Interviewer: The binder covers a largely helical surface, with neighbouring loops and a strand, on a VOC domain-containing protein from Geodermatophilaceae.

The target sequence is MSMLFVKLPVRDLPAARAFYQALGFRVEENSSDDGEAAVVLGDEQVLSLQTRERFAALLPGEPGDPSSAPTAVHALTAGGRAEVDDLVSRAIAAGGRPGAPAREEEASYSRSFADPDGNVWEVVWIDHVHVVN

The starting binder, a nanobody, is DVQLVESGGGLVQAGGSLGLSCAASGTISSDNVMGWYRQAPGKQREMVATSTSGGKTYYADSAKGRFTISRDNAKNTVYLQMNSLKPEDTAVYYCNYIPQKKYGPGDNYWGQGTQVTVSS

Predicted structure:
């Protein structure tokens, strides 16, 4: 089994921690310190929020600025349209910014937001059709 | 199932103080985040302060230095002491509770809100 760690640079680690906790995600304190917060997204998916200093040590060059030039959209699934709307609403109330307009299709619903540092997230619900024999 | 009851709102003159409290009842997880949000007329609801059950706190910039969040885990109660109040602090203040789940986001619970009005 492999785990996915996504590492993101943040300007204010306490603020970023509070943001993701307001979305409802658990921070694993045993894997966190003054330069990093481990946000548990799922059983094999971890978001590592890092100070820009800690993040820079991982790069051959300098860290970019997601707020001006995002290079990734991170996606999460949700259990329904209401849960998509709720998570985006929490993000905005916690200091994030709304992303692109909602995308509603027959079999899916998605919305997006950016965290305070400009890291972009998409929340997606996909309607599953049960096969009846 | 969780119910949140806020109290302590009211009318106060600029420069004054108010204390808010919020008691949570029902099935309360040992790991959770409680906090205060506010919504002024015509504005979006915004975070004011949060407190984890483990004792970490966070304040929005508008609240730093003037507001203090505290909690009593045994009573599942969170408090917000608001000092040096300004007219722009006028809003409905909502208590928020988010249980921490092992994986994925916990549910989001809101109180009914308590009005705080700061007159000049």
């Amino acid at each position: 089994m492999s785990m996915l760690f996504v590492k993101l640079p943040v300007r204010d680690l306490p603020a970023a921690r509070a943001f993701y906790q307001a979305l409802g995600f658990r921070v694993e304190e045993n894997s966190s310190d003054d330069g990093e917060a481990a946000v548990v997204l799922g059983d094999e998916q971890v978001l590592s929020l890092q100070t820009r200093e800690r993040f820079a040590a991982l790069l051959p060059g300098e860290p970019g600025d997601p707020s001006s030039a995002p290079t990734a959209v991170h996606a999460l699934t949700a259990g329904g349209r209401a849960e998509v709307d709720d998570l985006v609403s929490r993000a905005i109330a916690a200091g994030g910014r709304p992303g692109a307009p909602a995308r509603e299709e027959e079999a899916s619903y998605s919305r997006s937001f950016a965290d305070p540092d400009g890291n972009v997230w998409e929340v997606v619900w996909i309607d599953h059709v049960h096969v009846v024999n | 199932d969780v119910q949140l009851v806020e109290s302590g709102g009211g009318l106060v003159q600029a420069g004054g103080s108010l204390g808010l409290s919020c008691a949570a009842s029902g099935t309360i997880s040992s790991d959770n985040v409680m906090g205060w949000y506010r919504q002024a007329p015509g504005k979006q609801r915004e975070m004011v302060a949060t407190s984890t059950s483990g004792g970490k706190t966070y304040y929005a910039d508008s609240a730093k230095g003037r507001f203090t969040i505290s909690r009593d885990n045994a009573k599942n109660t969170v408090y917000l002491q608001m000092n040096s109040l300004k007219p722009e602090d006028t809003a409905v203040y909502y208590c928020n509770y988010i249980p921490q789940k092992k994986y994925g986001p916990g549910d989001n619970y809101w109180g009914q809100g308590t009005q705080v009005t700061v007159s000049s």

How should I read the comparisons?

Designer: All structures and binding outcomes here are computed, not measured. Each variant mutates the binder and is compared with the baseline, the best design so far. Numbering is sequential along each chain, with no antibody scheme.

Interviewer: P105 in CDR3 rests against the target's G24 and F25. Should P105→D count as a gain-of-binding variant?

Designer: No, it is predicted to lose heavily, and no reliable pose emerges. Aspartate probably suits this nonpolar spot poorly, and it gives up proline's backbone rigidity.

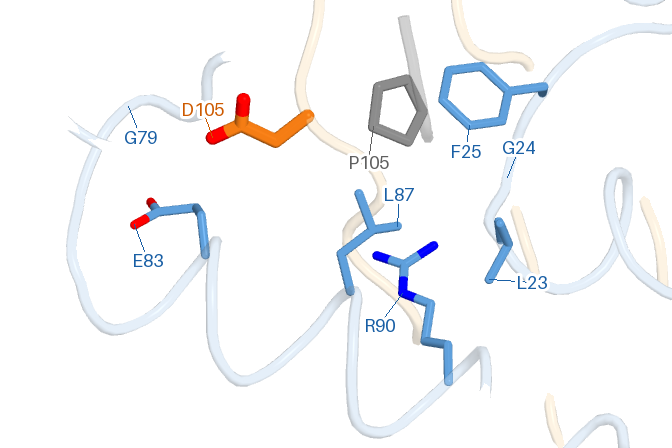
P105→D laid onto the earlier pose near target G24, F25 and L87, with the old side chain gray, the new one orange and target residues blue. Each close-up shows one of several predicted models, with close polar atoms joined by dashes; the description keeps to bonds found in a majority of the models.

Interviewer: Y58 in CDR2 lies across the target's helical P14, A15 and A18. How do you rate Y58→H?

Designer: Very harmful, the model suggests. Histidine keeps target A15 and A18 but misses P14, and binder M47 loses target A94. The smaller, more polar ring likely covers this hydrophobic patch less well.

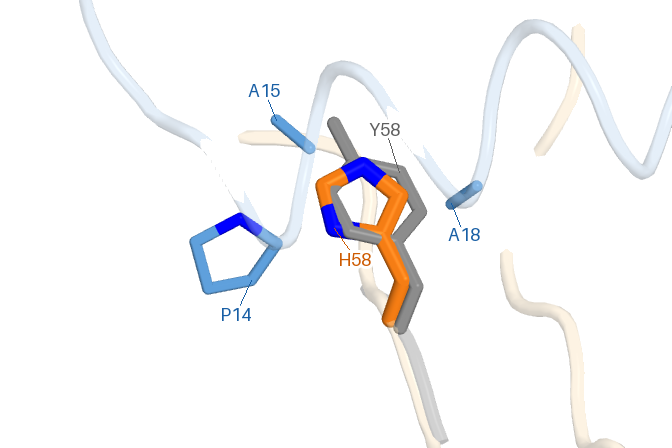
Y58→H beside target P14, A15 and A18.

Interviewer: CDR3's N108 leans on target R90. Can I order N108→E without worrying about losing binding?

Designer: No, predicted binding drops sharply, with no dependable pose. Glutamate beside arginine sounds attractive, but it may be too long here, and the target's acidic D86 is also nearby.

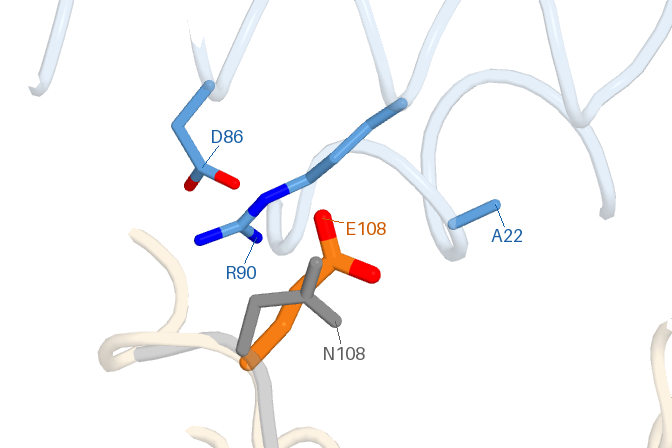
N108→E laid onto the earlier pose near target A22, D86 and R90.

Interviewer: Y58 covers that helical patch, while CDR3's P99 grazes target G24. If Y58→W/P99→L were the only difference from the baseline, would binding stay the same?

Designer: No, it is expected to fall steeply, and the model cannot place the binder confidently. Tryptophan could be too bulky, or leucine could reshape the loop; the pair doesn't tell us which.

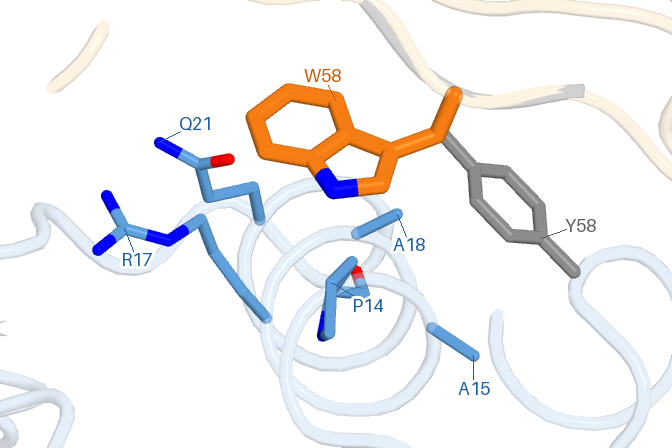
Y58→W laid onto the earlier pose near target P14, A15 and A18.

Interviewer: In CDR3, Y103 contacts target V40, G42 and D43, and D107 brushes target R90. Is Y103→R/D107→P a gain-of-binding variant?

Designer: Yes, it gains predicted binding and becomes the baseline. R103 forms a salt bridge with target D43, P107 still only brushes R90, and binder Q100 now packs against target Q21. The charge pair is a plausible cause, though proline may also stiffen the loop.

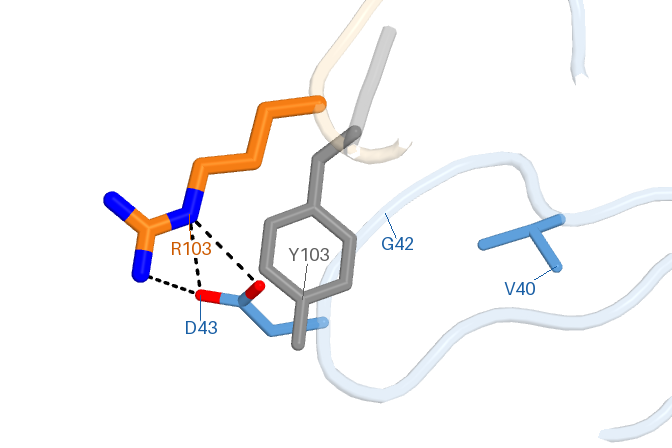
Y103→R beside target V40, G42 and D43.

Interviewer: Q100 in CDR3 hydrogen-bonds to the side chain and backbone of target Q21, and touches target R26. Your rating for Q100→Y?

Designer: Harmful, by the prediction. Tyrosine lies against target G24, F25 and R26, but the Q21 hydrogen bonds vanish, as does binder V33's contact with Q21. The new packing apparently cannot replace a well-matched amide.

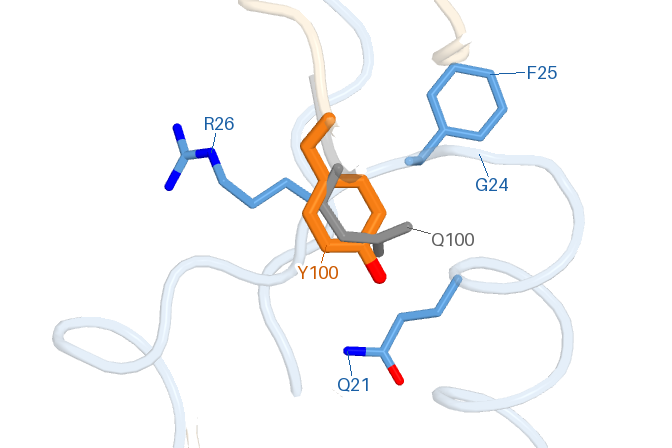
Q100→Y among target Q21, G24, F25 and R26.

Interviewer: CDR3's I98 sits against target A22, while K102 skims target R26 and the stretch from V40 to D43. Is I98→D/K102→R safe to order?

Designer: No, modelled binding plunges and the pose becomes uncertain. I suspect the charge replacing a hydrophobic contact at A22, but neither mutation is seen alone.

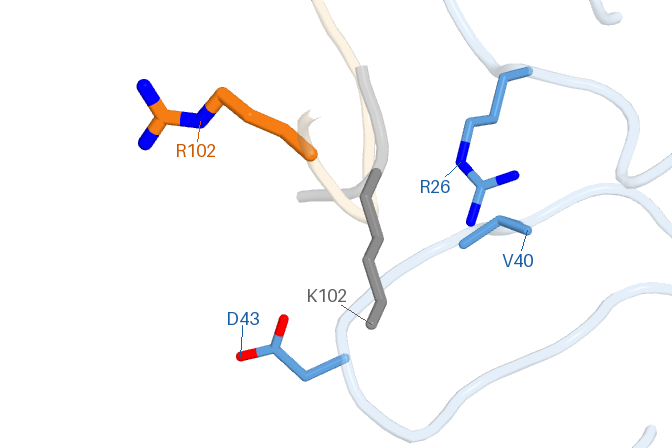
K102→R near target R26, V40 and D43.

Interviewer: In this baseline P105 nestles against target G24, F25 and L87. Would P105→K alone leave binding unchanged?

Designer: No, it would decrease greatly in the model, which finds no convincing pose. Both charges have now fared badly, suggesting a need for proline's shape or nonpolar character.

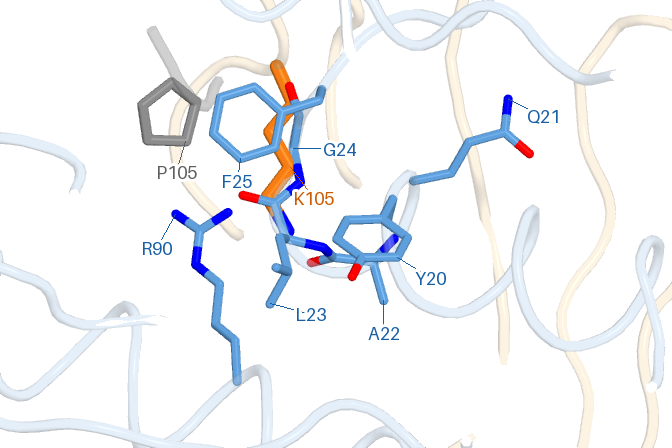
P105→K laid onto the earlier pose near target G24, F25 and R90.

Interviewer: Next door, G104 lightly touches target G24, F25 and L41. Should G104→Q be considered a gain?

Designer: No, a large loss is predicted, without a trustworthy pose. Glycine may allow a close approach or a backbone turn that glutamine cannot manage.

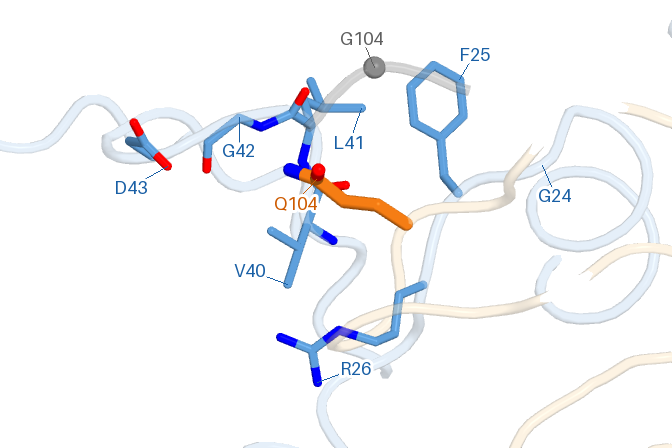
G104→Q laid onto the earlier pose near target G24, F25 and L41.

Interviewer: CDR2's K56 lies against target R17, positive beside positive, and P107 grazes target R90. Rate K56→T/P107→V.

Designer: Neutral, most likely, in the prediction, so the baseline stays. Neither new residue holds a steady target contact. Perhaps neither position matters much, or relief from repulsion offsets lost packing.

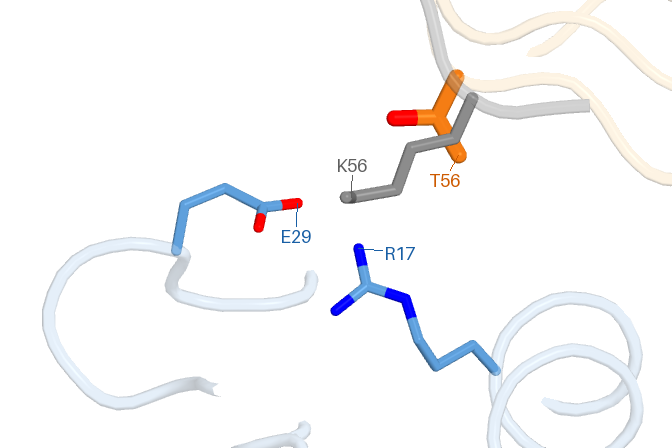
K56→T near target R17 and E29.

Interviewer: V33 in CDR1 packs against target Q21, and P99 just reaches target G24. Can I order V33→S/P99→N without risking binding?

Designer: No, computed binding drops. Serine loses steady contact with the target, while asparagine grazes G24 as proline does. Lost packing or a looser CDR3 could be responsible.

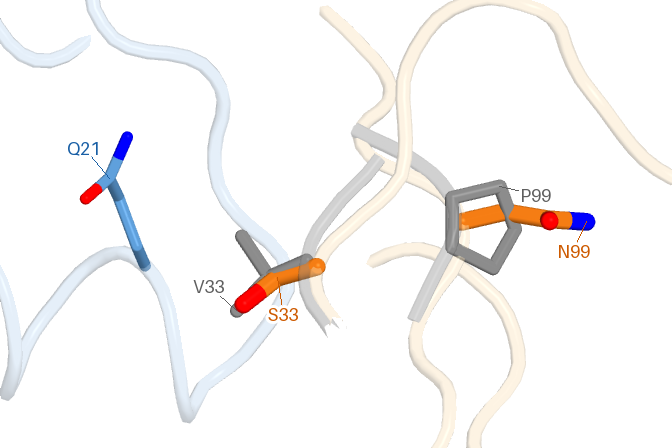
V33→S/P99→N near target Q21.

Interviewer: R103 pairs with target D43. With R103→Y as the only change, would binding remain the same?

Designer: No, it is predicted to decrease sharply, leaving no reliable pose. This restores the original tyrosine while keeping P107, so arginine itself matters in this background, presumably through its salt bridge.

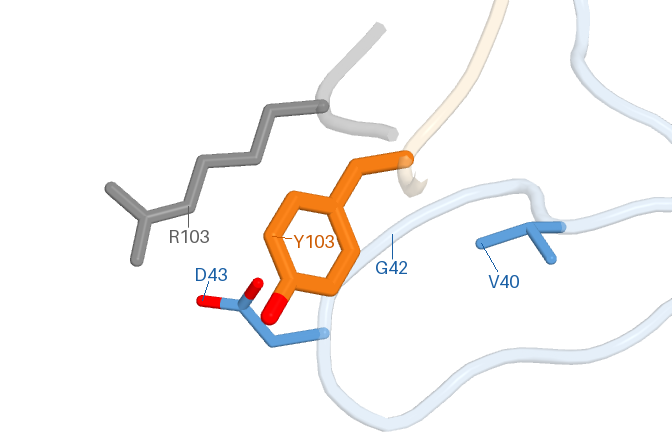
R103→Y laid onto the earlier pose near target V40, G42 and D43.

Interviewer: Back to P105, against target G24, F25 and L87. Does P105→E gain binding?

Designer: No, it loses a great deal in the model. Glutamate only skims G24, and the binder shifts. Its framework Q44 reaches target G96 and R97, but Y37 and M47 let go of target A93. Again, a charged side chain seems a poor substitute for proline.

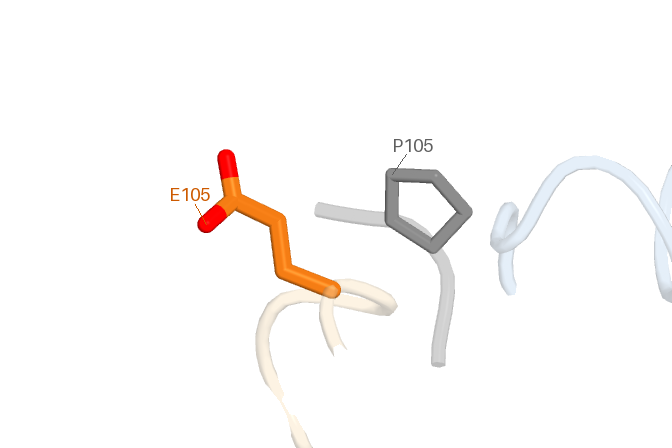
P105→E, with the old binder laid onto the new pose and no target residue close enough to draw.

Interviewer: V33 rests on target Q21. How would you rate V33→P?

Designer: Strongly harmful, as predicted. Proline still touches Q21, and binder T52 and S53 gain hydrogen bonds to target Q21 and R17, respectively, but binder Q100 stops packing on Q21. That hardly explains so large a loss; proline may distort the backbone.

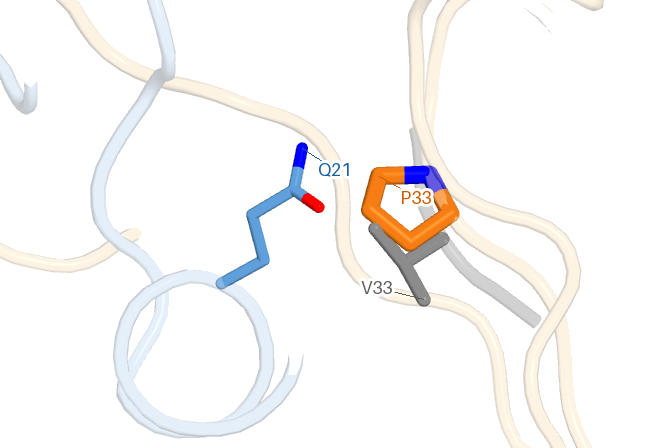
V33→P beside target Q21.

Interviewer: N108 still leans on target R90. Could I order N108→T without concern?

Designer: No, expected binding falls a long way. Threonine hydrogen-bonds to R90, yet binder Q100 loses its packing against target Q21. The branched side chain may nudge CDR3 out of place, so an added hydrogen bond is no guarantee.

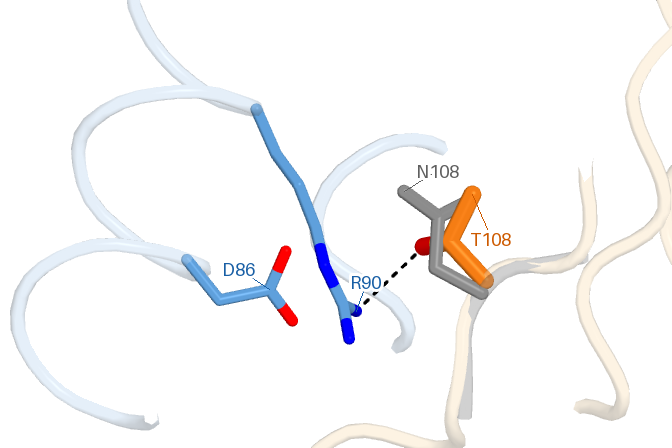
N108→T near target D86 and R90.

Interviewer: Take the same asparagine against target R90. If N108→A were the only difference, would binding stay put?

Designer: No, predicted binding would increase, making this the baseline. Alanine only brushes target A22 and R90, and the pose shifts. Binder Y37 and Q44 hydrogen-bond to the backbone of target A18 and G96, respectively, while binder M47 trades target A93 and A94 for P14. Given the glutamate and threonine results, a small side chain probably lets the binder settle better.

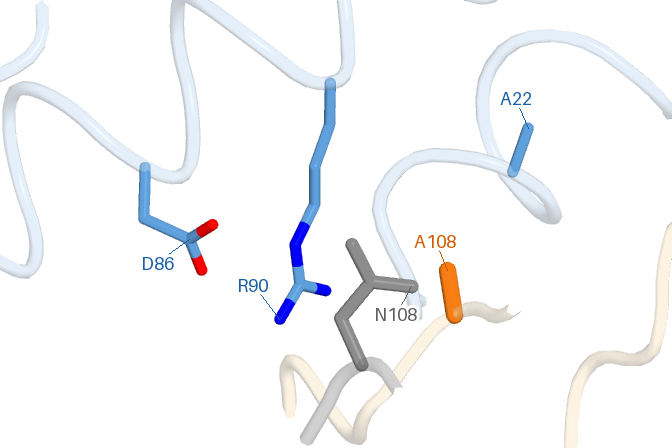
N108→A near target A22, D86 and R90.

Interviewer: Y59 in CDR2 makes glancing contact with target D12 and P14. Should Y59→I count as a gain?

Designer: Yes, it gains computed binding and is carried forward. Isoleucine has no steady target contact, but the pose moves again. Binder Y37 and M47 return to target A93, giving up the contacts just gained, as does Q44, and binder D31 meets target R26. The benefit looks indirect, and the contacts don't reveal its cause.

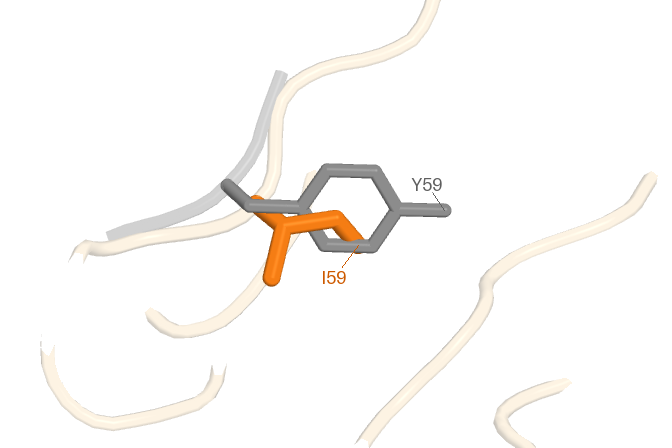
Y59→I, with the old binder laid onto the new pose and no target residue near enough to draw.

Interviewer: Y58 covers target P14, A15 and A18, while Q100 hydrogen-bonds to target Q21 and packs against F25 and R26. Rate Y58→L/Q100→L.

Designer: Very harmful, according to the model. Neither leucine keeps a steady contact, the pose shifts, and binder G106 loses its backbone hydrogen bond to target L23. The blame cannot be divided, but leucine offers neither tyrosine's broad ring nor glutamine's hydrogen bonds.

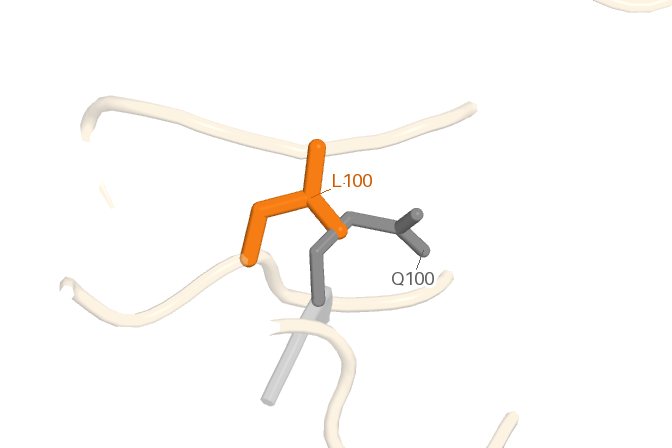
Q100→L, with the old binder laid onto the new pose and no target residue within drawing range.

Interviewer: Which design comes out best overall?

Designer: The one carrying Y59→I/Y103→R/D107→P/N108→A. It is predicted to bind far better than the start, with a confidently modelled interface.

Its sequence is DVQLVESGGGLVQAGGSLGLSCAASGTISSDNVMGWYRQAPGKQREMVATSTSGGKTYIADSAKGRFTISRDNAKNTVYLQMNSLKPEDTAVYYCNYIPQKKRGPGPAYWGQGTQVTVSS

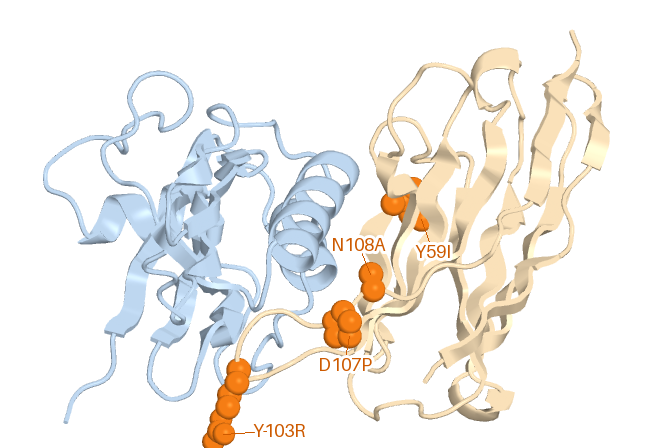
The final complex, with the target pale blue, the binder pale orange and side chains that differ from the start as orange spheres.

Interviewer: So what does this target want from a binder?

Designer: The predictions favor a closely fitted CDR3. Binder K101, K102, G104 and G106 make backbone hydrogen bonds along the target's L23 to R26 segment and its L41 and G42. Around them, the preferred side chains are glutamine at 100 for target Q21, arginine at 103 for target D43, glycine at 104, proline at 105 against target F25 and L87, and a small alanine at 108 beside target R90.

On the helices, the predictions favor tyrosine at 58 over target P14, A15 and A18, and valine at 33 against target Q21. Isoleucine at 59 helps without a steady contact. Binder I98 covers target A22, framework Y37 and M47 hold target A93, and binder D31 forms a salt bridge with target R26, though none of these is varied alone.

The model disfavors charge at 105, glutamine at 104, glutamate or threonine at 108, proline at 33, histidine at 58, and tyrosine at 100 or 103.